Biochemist: The target is a KaiB domain-containing protein from Pseudomonadota, possibly just one domain of it: MSRSRNPDKASGTAATTVVVMRLYIAGSAPNSIQAIANLEAICREHLKGIHKLEIVDILEQPQRAMADGVLVTPSLTKVSPLPAANVVGNLNDKNKVLLALGIKGKVA

The starting design is a 77-residue minibinder: SEEESRRILRRHDRGDPRPVLRELVRRMPSVLTEAAREVADIVLRNGPEDPALAAMGYSPAEIRLLFKTLYLAMISQ

In silico complex, binder last:
């Protein structure tokens, strides 16, 4: 049985979905600065005009991190569309971030 | 209590973040993210020096800072 399940789907309306994300950082720590830069580049390249990004500094708003179950920064959470996803670290592995955000990073 | 919190912070400041982490996990108002749970499990099992944390990009010092920052906010409420 040759299961190649991919008949892709050429969905016609996916471009209207806004990807909502929250990035928790810790001040001007090098990993936080790098995560911001990396994520902004990804958004510009892959989510131009269809994303909403909130950056939350836990040194200024630690209660928000606790309300969202975050213990480490940088921490990126995809809030919508479902399924939710979380990626931690400086976000240097672009393919991992793209997969978590649900962007078609099919590199087959 | 303040005395208990001071004892927990002393252990943290001497390099053992586990008492602070246990309180964070116990009192966190929300379910931990999957990544936060993974980090917590690693630290509770093997301490902050486990190579898996470094592979995720975190140093022991960073782990201690983040946990202390959150703990201090938690007990100041």
């Amino acid at each position: 049985m040759s299961r190649s399940r991919n008949p892709d789907k050429a969905s016609g309306t996916a471009a209207t979905t806004v990807v909502v994300m929250r990035l928790y950082i810790a001040g001007s720590a090098p990993n936080s600065i790098q995560a911001i830069a990396n994520l902004e580049a990804i958004c510009r390249e892959h989510l131009k005009g269809i994303h909403k990004l909130e950056i939350v500094d836990i040194l200024e708003q630690p209660q928000r991190a606790m309300a969202d179950g975050v213990l480490v920064t940088p921490s990126l959470t995809k809030v919508s569309p479902l399924p939710a996803a979380n990626v931690v670290g400086n976000l240097n592995d672009k393919n991992k971030v793209l997969l978590a955000l649900g962007i078609k990073g099919k590199v087959a | 209590s303040e005395e208990e919190s001071r004892r927990i912070l002393r252990r943290h400041d001497r390099g053992d973040p586990r008492p602070v982490l246990r309180e964070l996990v116990r009192r966190m108002p929300s379910v931990l993210t999957e990544a936060a749970r993974e980090v917590a499990d690693i630290v509770l099992r093997n301490g902050p020096e486990d190579p898996a944390l470094a592979a995720m990009g975190y140093s022991p010092a960073e782990i201690r800072l983040l946990f202390k920052t959150l703990y201090l906010a938690m007990i100041s409420q």

What site does it face?

Structural biologist: Mainly a hydrophobic stretch of the target, running from I58 and L59 through helical P62 and M66 to a loop bearing L71 and V72. Strand residue V88 and polar N31 also belong to the site. Every structure and outcome here is computed, not measured. Each step mutates the baseline, meaning the best binder so far.

Biochemist: What do V to D at position 31 and M to F at position 74 do to the interaction?

Structural biologist: Nothing notable is predicted, so the baseline stays. Binder loop residue 31 only grazes target D68 and G69 either way, and phenylalanine in helix 5 rests on target M66 as methionine does.

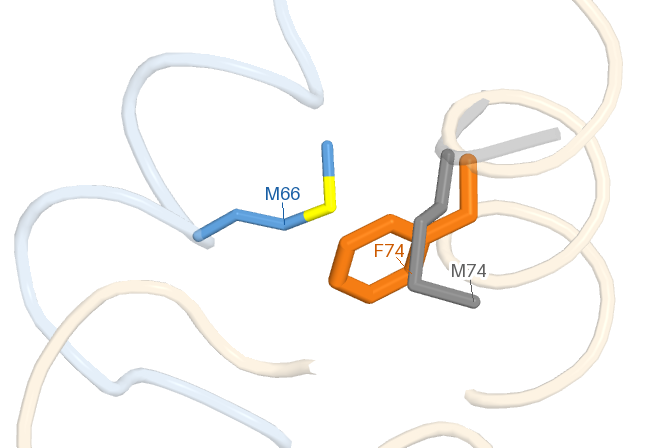
M to F at position 74 beside target M66, with the old side chain gray, the new one orange and target residues blue. Only one of the repeated predictions is pictured each time, with dashes for its possible hydrogen bonds; the text goes by what most predictions agree on, which may be fewer bonds.

Biochemist: Suppose we introduce A to R at position 36. What happens to binding?

Structural biologist: It is expected to weaken sharply. The alanine, in helix 3, sits against target L71, whereas the arginine variant cannot be placed reliably. A long, charged side chain probably suits this hydrophobic spot poorly.

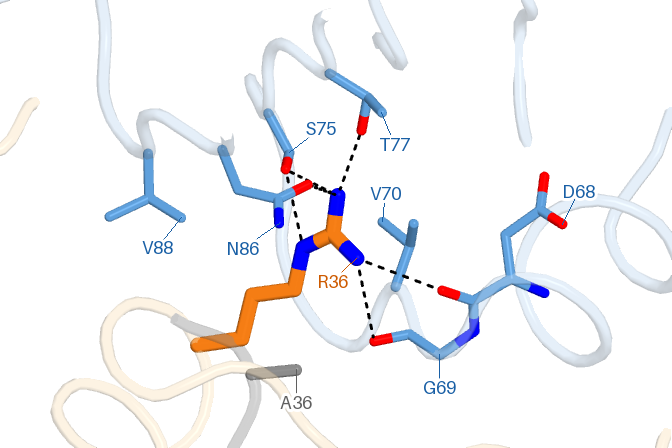
A to R at position 36, with target residues including V70, S75 and V88.

Biochemist: Do S to G at position 30 and F to W at position 67 raise binding?

Structural biologist: They do in the prediction, and both enter the baseline. Binder loop residue 30 trades its contacts with target A67 for a hydrogen bond between its backbone and that of target M66. In helix 5, tryptophan hydrogen-bonds to the backbone of target L71, a residue phenylalanine packs against. Binder Y58 loses some contacts, and either mutation could account for the net gain.

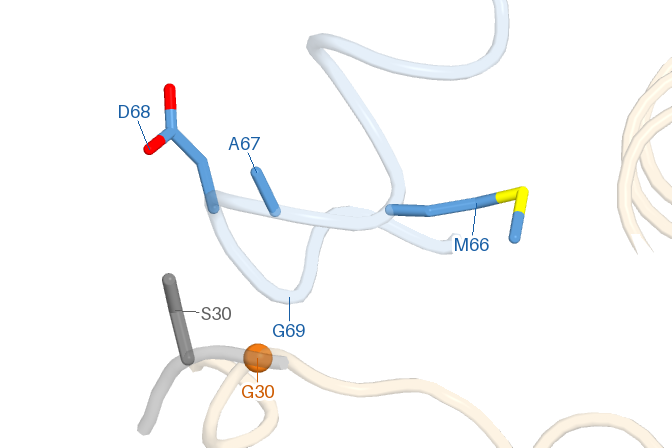
S to G at position 30, near target M66 through G69.

Biochemist: Does T to Q at position 69 weaken binding?

Structural biologist: Yes, predicted binding falls. Threonine in helix 5 touches target L59 and P62. Glutamine keeps only the first, and binder L65 also loses that leucine. A compact, branched side chain may fit better here.

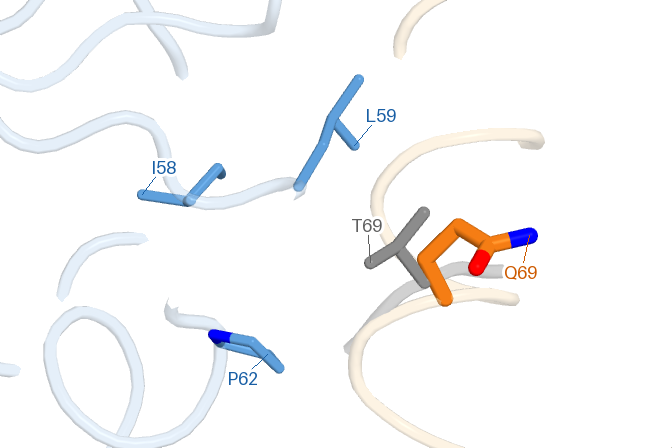
T to Q at position 69, with target I58, L59 and P62.

Biochemist: Tell me what L to F at position 24 and G to Q at position 57 do.

Structural biologist: The modelled interaction holds, and neither is kept. Binder residue 24, in helix 2, still meets target L71. Loop residue 57 retains its backbone hydrogen bond to target N31 and adds bonds to target N90, which may merely replace bonds to water.

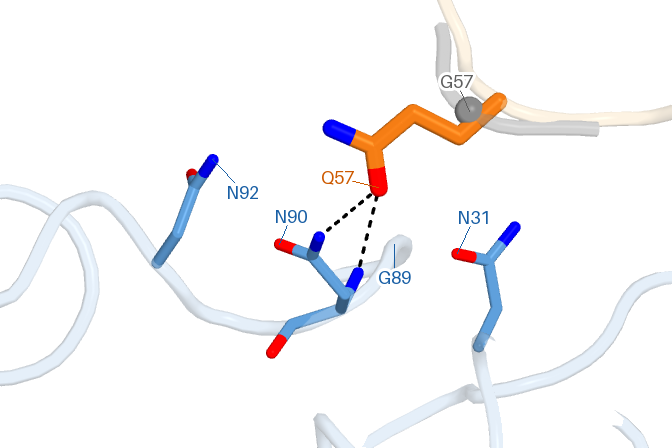
G to Q at position 57, with target N31, G89, N90 and N92.

Biochemist: What if we introduce V to N at position 31 and W to V at position 67?

Structural biologist: Predicted binding drops steeply. Binder residue 31 remains peripheral, but valine at 67 loses the hydrogen bond to target L71 and finds no lasting contact. Binder G30, T69 and L70 each lose a contact too. I suspect the missing ring, though this step cannot separate the mutations.

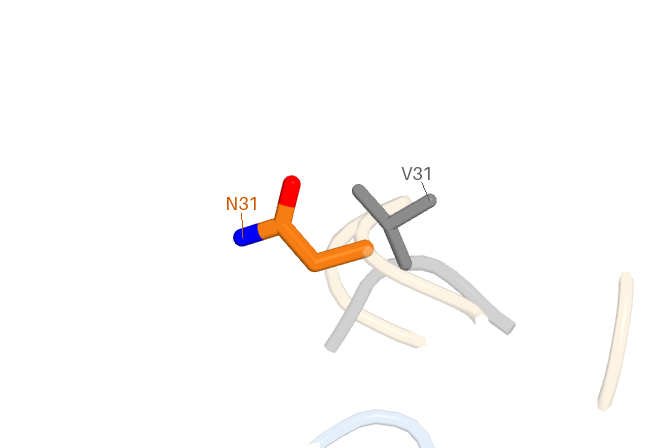
V to N at position 31, with no target residue near enough to draw.

Biochemist: Say whether A to S at position 36 and T to V at position 69 raise binding.

Structural biologist: They don't; computed binding is flat, and the baseline stands. Serine stays against target L71 and adds hydrogen bonds to the target backbone at G69 and L71. Valine, shaped like threonine, keeps target L59 and P62. Contacts lost by binder L65 and A73 may offset any gain.

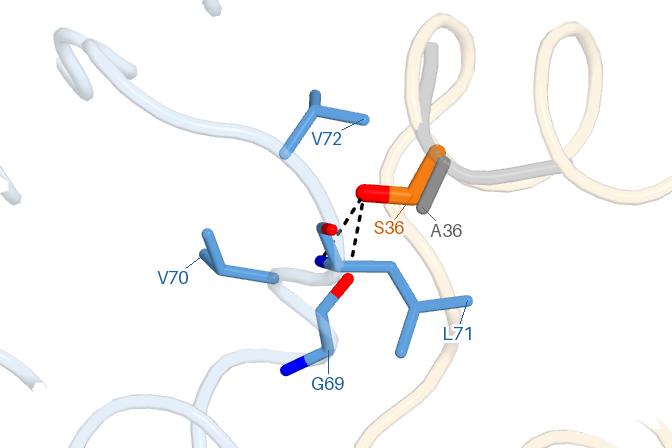
A to S at position 36, beside target G69 through V72.

Biochemist: Do G to I at position 30 and A to I at position 73 weaken binding?

Structural biologist: Yes, greatly, in the prediction. Binder I30 leans on target A67 and D68 but gives up the backbone bond to target M66. In helix 5, I73 keeps target P62 but loses its backbone bond to target Q63. Bulk at either position may displace the backbone.

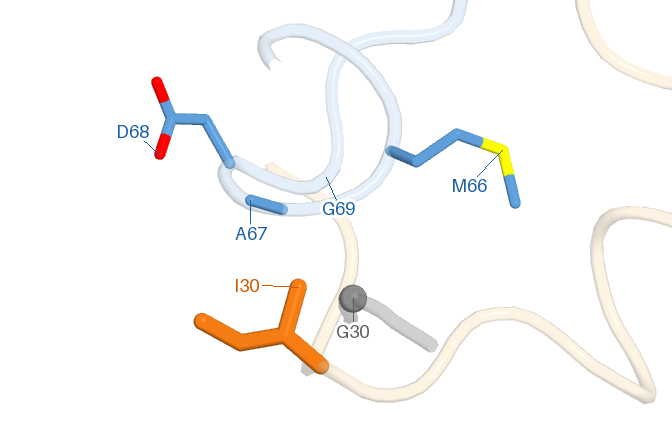
G to I at position 30, near target M66 through G69.

Biochemist: What does W to L at position 67 do alone?

Structural biologist: It loosens the modelled interaction. Leucine only brushes target L71, without the hydrogen bond, and binder T69 leaves target P62. Hydrophobicity alone seems insufficient here.

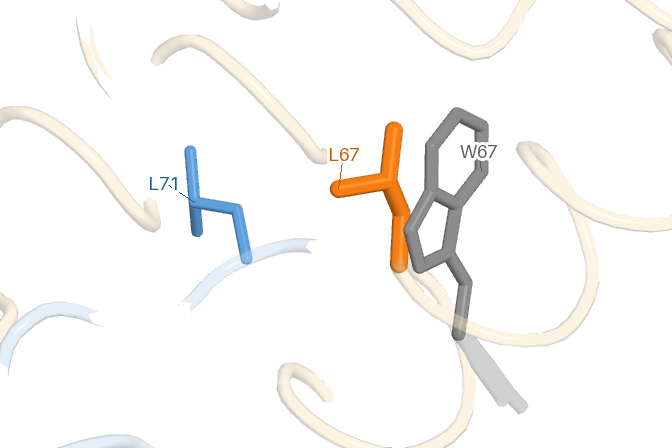
W to L at position 67, beside target L71.

Biochemist: Suppose L to Y at position 66 accompanies W to L at position 67.

Structural biologist: Binding is expected to fall below the baseline. Tyrosine in helix 5 keeps target I58 and V72, reaches A26 and hydrogen-bonds to the backbone of T73. But binder residue 67 again loses its bond, and binder L65, T69 and L70 lose packing.

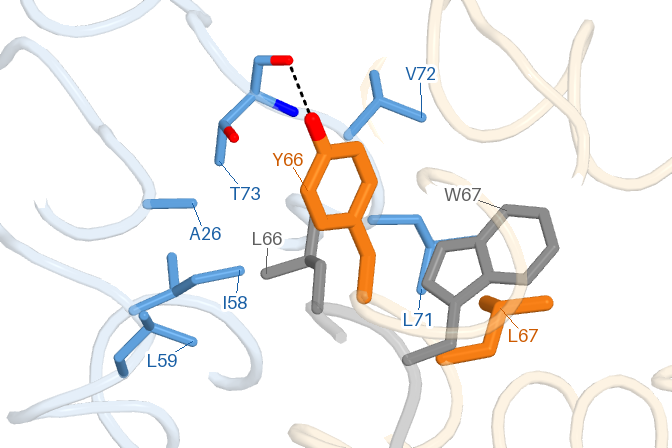
L to Y at position 66 and W to L at position 67, with target residues including A26, I58, L71 and T73.

Biochemist: Do M to F at position 28 and L to F at position 66 raise binding?

Structural biologist: No, they lower predicted binding considerably. Binder loop residue 28 keeps target M66, G69 and L71. The ring at 66 extends beyond target I58 and V72 to A65, V70, L71 and T73, yet binder G30, L65 and L70 lose contacts. The added bulk may push neighbors aside.

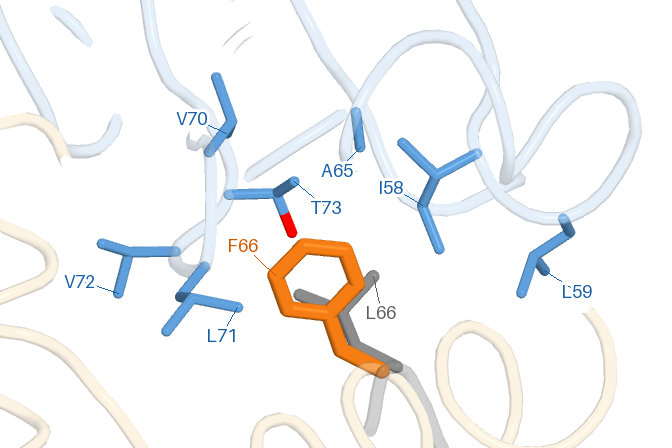
L to F at position 66, with target residues including I58, A65 and V70 through T73.

Biochemist: Do A to F at position 36 and L to S at position 66 weaken binding?

Structural biologist: No, they are predicted to strengthen it, and both join the baseline. Where alanine meets only target L71, phenylalanine also covers V70, V72, S75 and V88. Serine exchanges packing on target I58 and V72 for a hydrogen bond to T73. Binder L21 and V39 gain contacts, while binder residues 28 to 30 lose some. The ring plausibly fills space between the target's loop and strands, though the pair shares the credit.

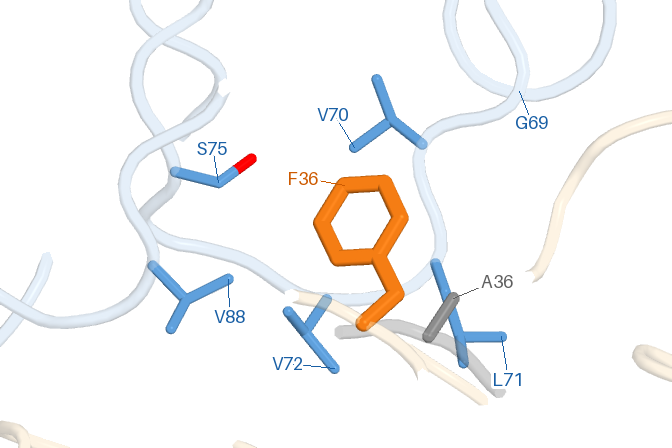
A to F at position 36, with target G69 through V72, S75 and V88.

Biochemist: How do V to F at position 39 and L to I at position 70 affect the interaction?

Structural biologist: They loosen it greatly in the prediction. Binder residue 39, in helix 3, keeps target V72 but loses V88. Binder residue 70, in helix 5, moves from target L71 to I58 and A65. The binder's backbone bonds to target N90 and N92 also vanish, suggesting a wider shift.

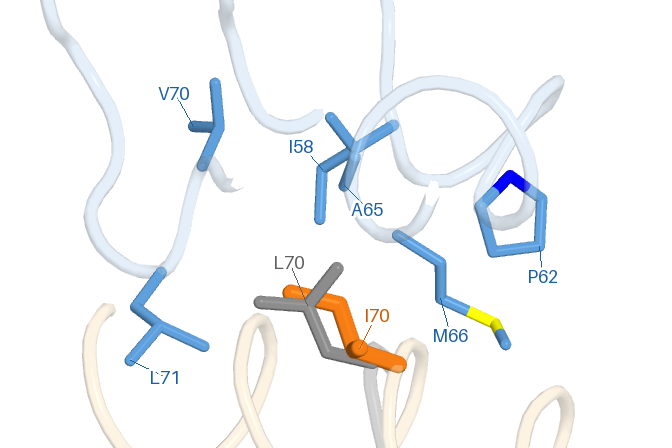
L to I at position 70, with target residues including I58, A65 and L71.

Biochemist: Suppose we make V to R at position 39 and Q to K at position 77.

Structural biologist: Much weaker binding is expected, with no dependable arrangement of the complex. In the baseline, the valine lies against target V72 and V88, and the terminal glutamine hydrogen-bonds to target Q63. Burying a charge against those valines is a plausible cause, but the lysine may contribute.

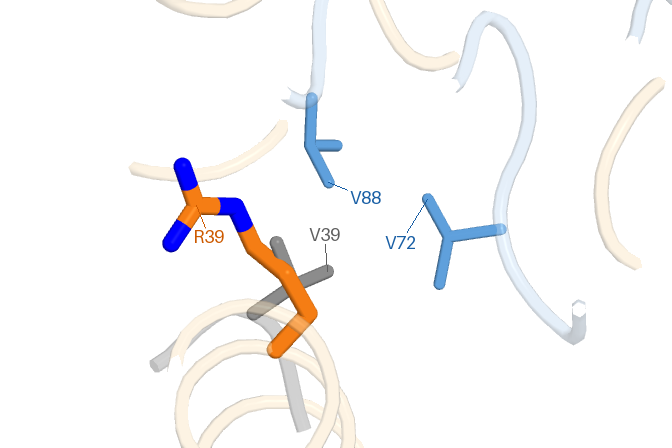
V to R at position 39, with target V72 and V88.

Biochemist: Say whether F to S at position 36 and M to V at position 74 raise binding.

Structural biologist: They don't; computed binding declines. Serine bonds to the target backbone at G69 and L71 but gives up the ring's packing on V70, V72, S75 and V88. Binder residue 74 still touches target M66, so the lost ring is the likelier cause.

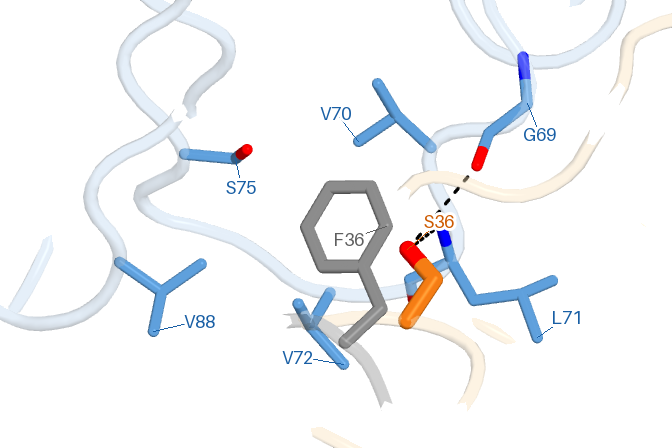
F to S at position 36, with target G69 through V72, S75 and V88.

Biochemist: Does F to S at position 36 weaken binding when paired with T to V at position 69?

Structural biologist: Yes, that is the prediction. Serine makes the same trade, while binder residue 69 keeps target L59 but loses I58. Serine and valine together are neutral against the earlier alanine baseline, which suggests that the ring at 36 matters.

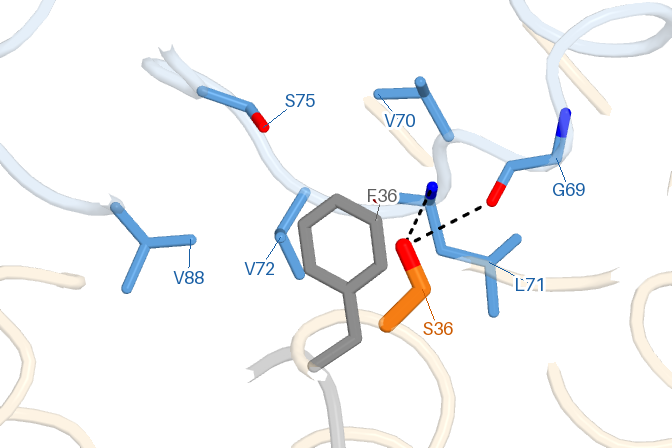
F to S at position 36, with target residues including L71, V72 and V88.

Biochemist: What does E to H at position 62 do?

Structural biologist: It severely loosens the modelled interaction. Glutamate in helix 5 lies against target A29 and N31, hydrogen-bonding to both the backbone and side chain of N31. Histidine keeps target A29 but switches to T73. It apparently cannot replace the carboxylate's bonds to the asparagine.

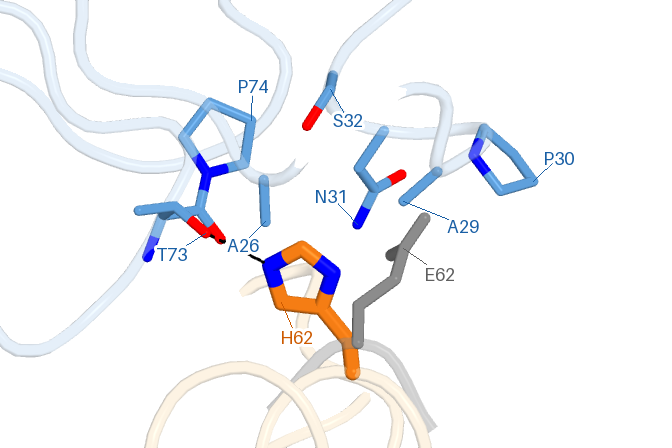
E to H at position 62, with target residues including A29, N31 and T73.

Biochemist: What happens if we introduce W to F at position 67?

Structural biologist: Predicted binding improves, and this becomes the baseline. Phenylalanine loses the hydrogen bond to target L71 but still packs against it and V72. Binder T33 gains a hydrogen bond to target N86, and binder S66 now touches target V72. The tryptophan's bond is dispensable here, and the smaller ring may settle better alongside binder F36 and S66.

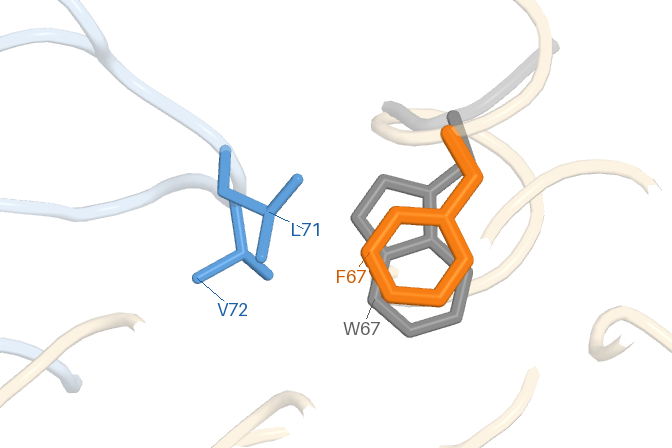
W to F at position 67, beside target L71 and V72.

Biochemist: Which design comes out best overall?

Structural biologist: That latest baseline: SEEESRRILRRHDRGDPRPVLRELVRRMPGVLTEAFREVADIVLRNGPEDPALAAMGYSPAEIRLSFKTLYLAMISQ

It carries S to G at position 30, A to F at position 36 and L to S at position 66, with position 67 back to its starting phenylalanine. Its predicted binding is far better than the start's, and its interface is modelled with confidence.

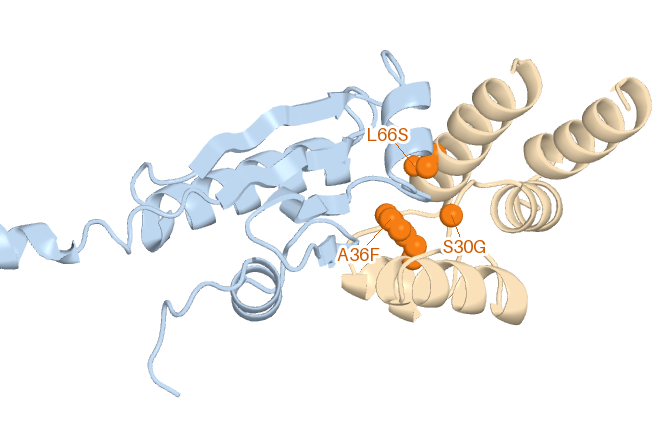
The final complex, with the target pale blue, the binder pale orange and side chains that differ from the start as orange spheres.

Biochemist: So what does this target want from a binder?

Structural biologist: The predictions favor hydrophobic cover over target L71, V72 and V88. That means phenylalanine at binder position 36 and an aromatic ring at 67, preferably phenylalanine in the final setting, supported by binder V39 and L70. Around that core they favor polar partners: binder E62 for target N31 and, at least alongside F36, a small serine at 66 for target T73. Binder position 69 suits a compact, branched side chain, and glycine serves at 30.

They disfavor arginine at 36, leucine at 67, glutamine at 69 and histidine at 62. Larger side chains at binder positions 30, 39, 66 and 73 also fare poorly, though only in paired mutations. Extra contacts at one position are no assurance of better predicted binding, especially when its neighbors lose theirs.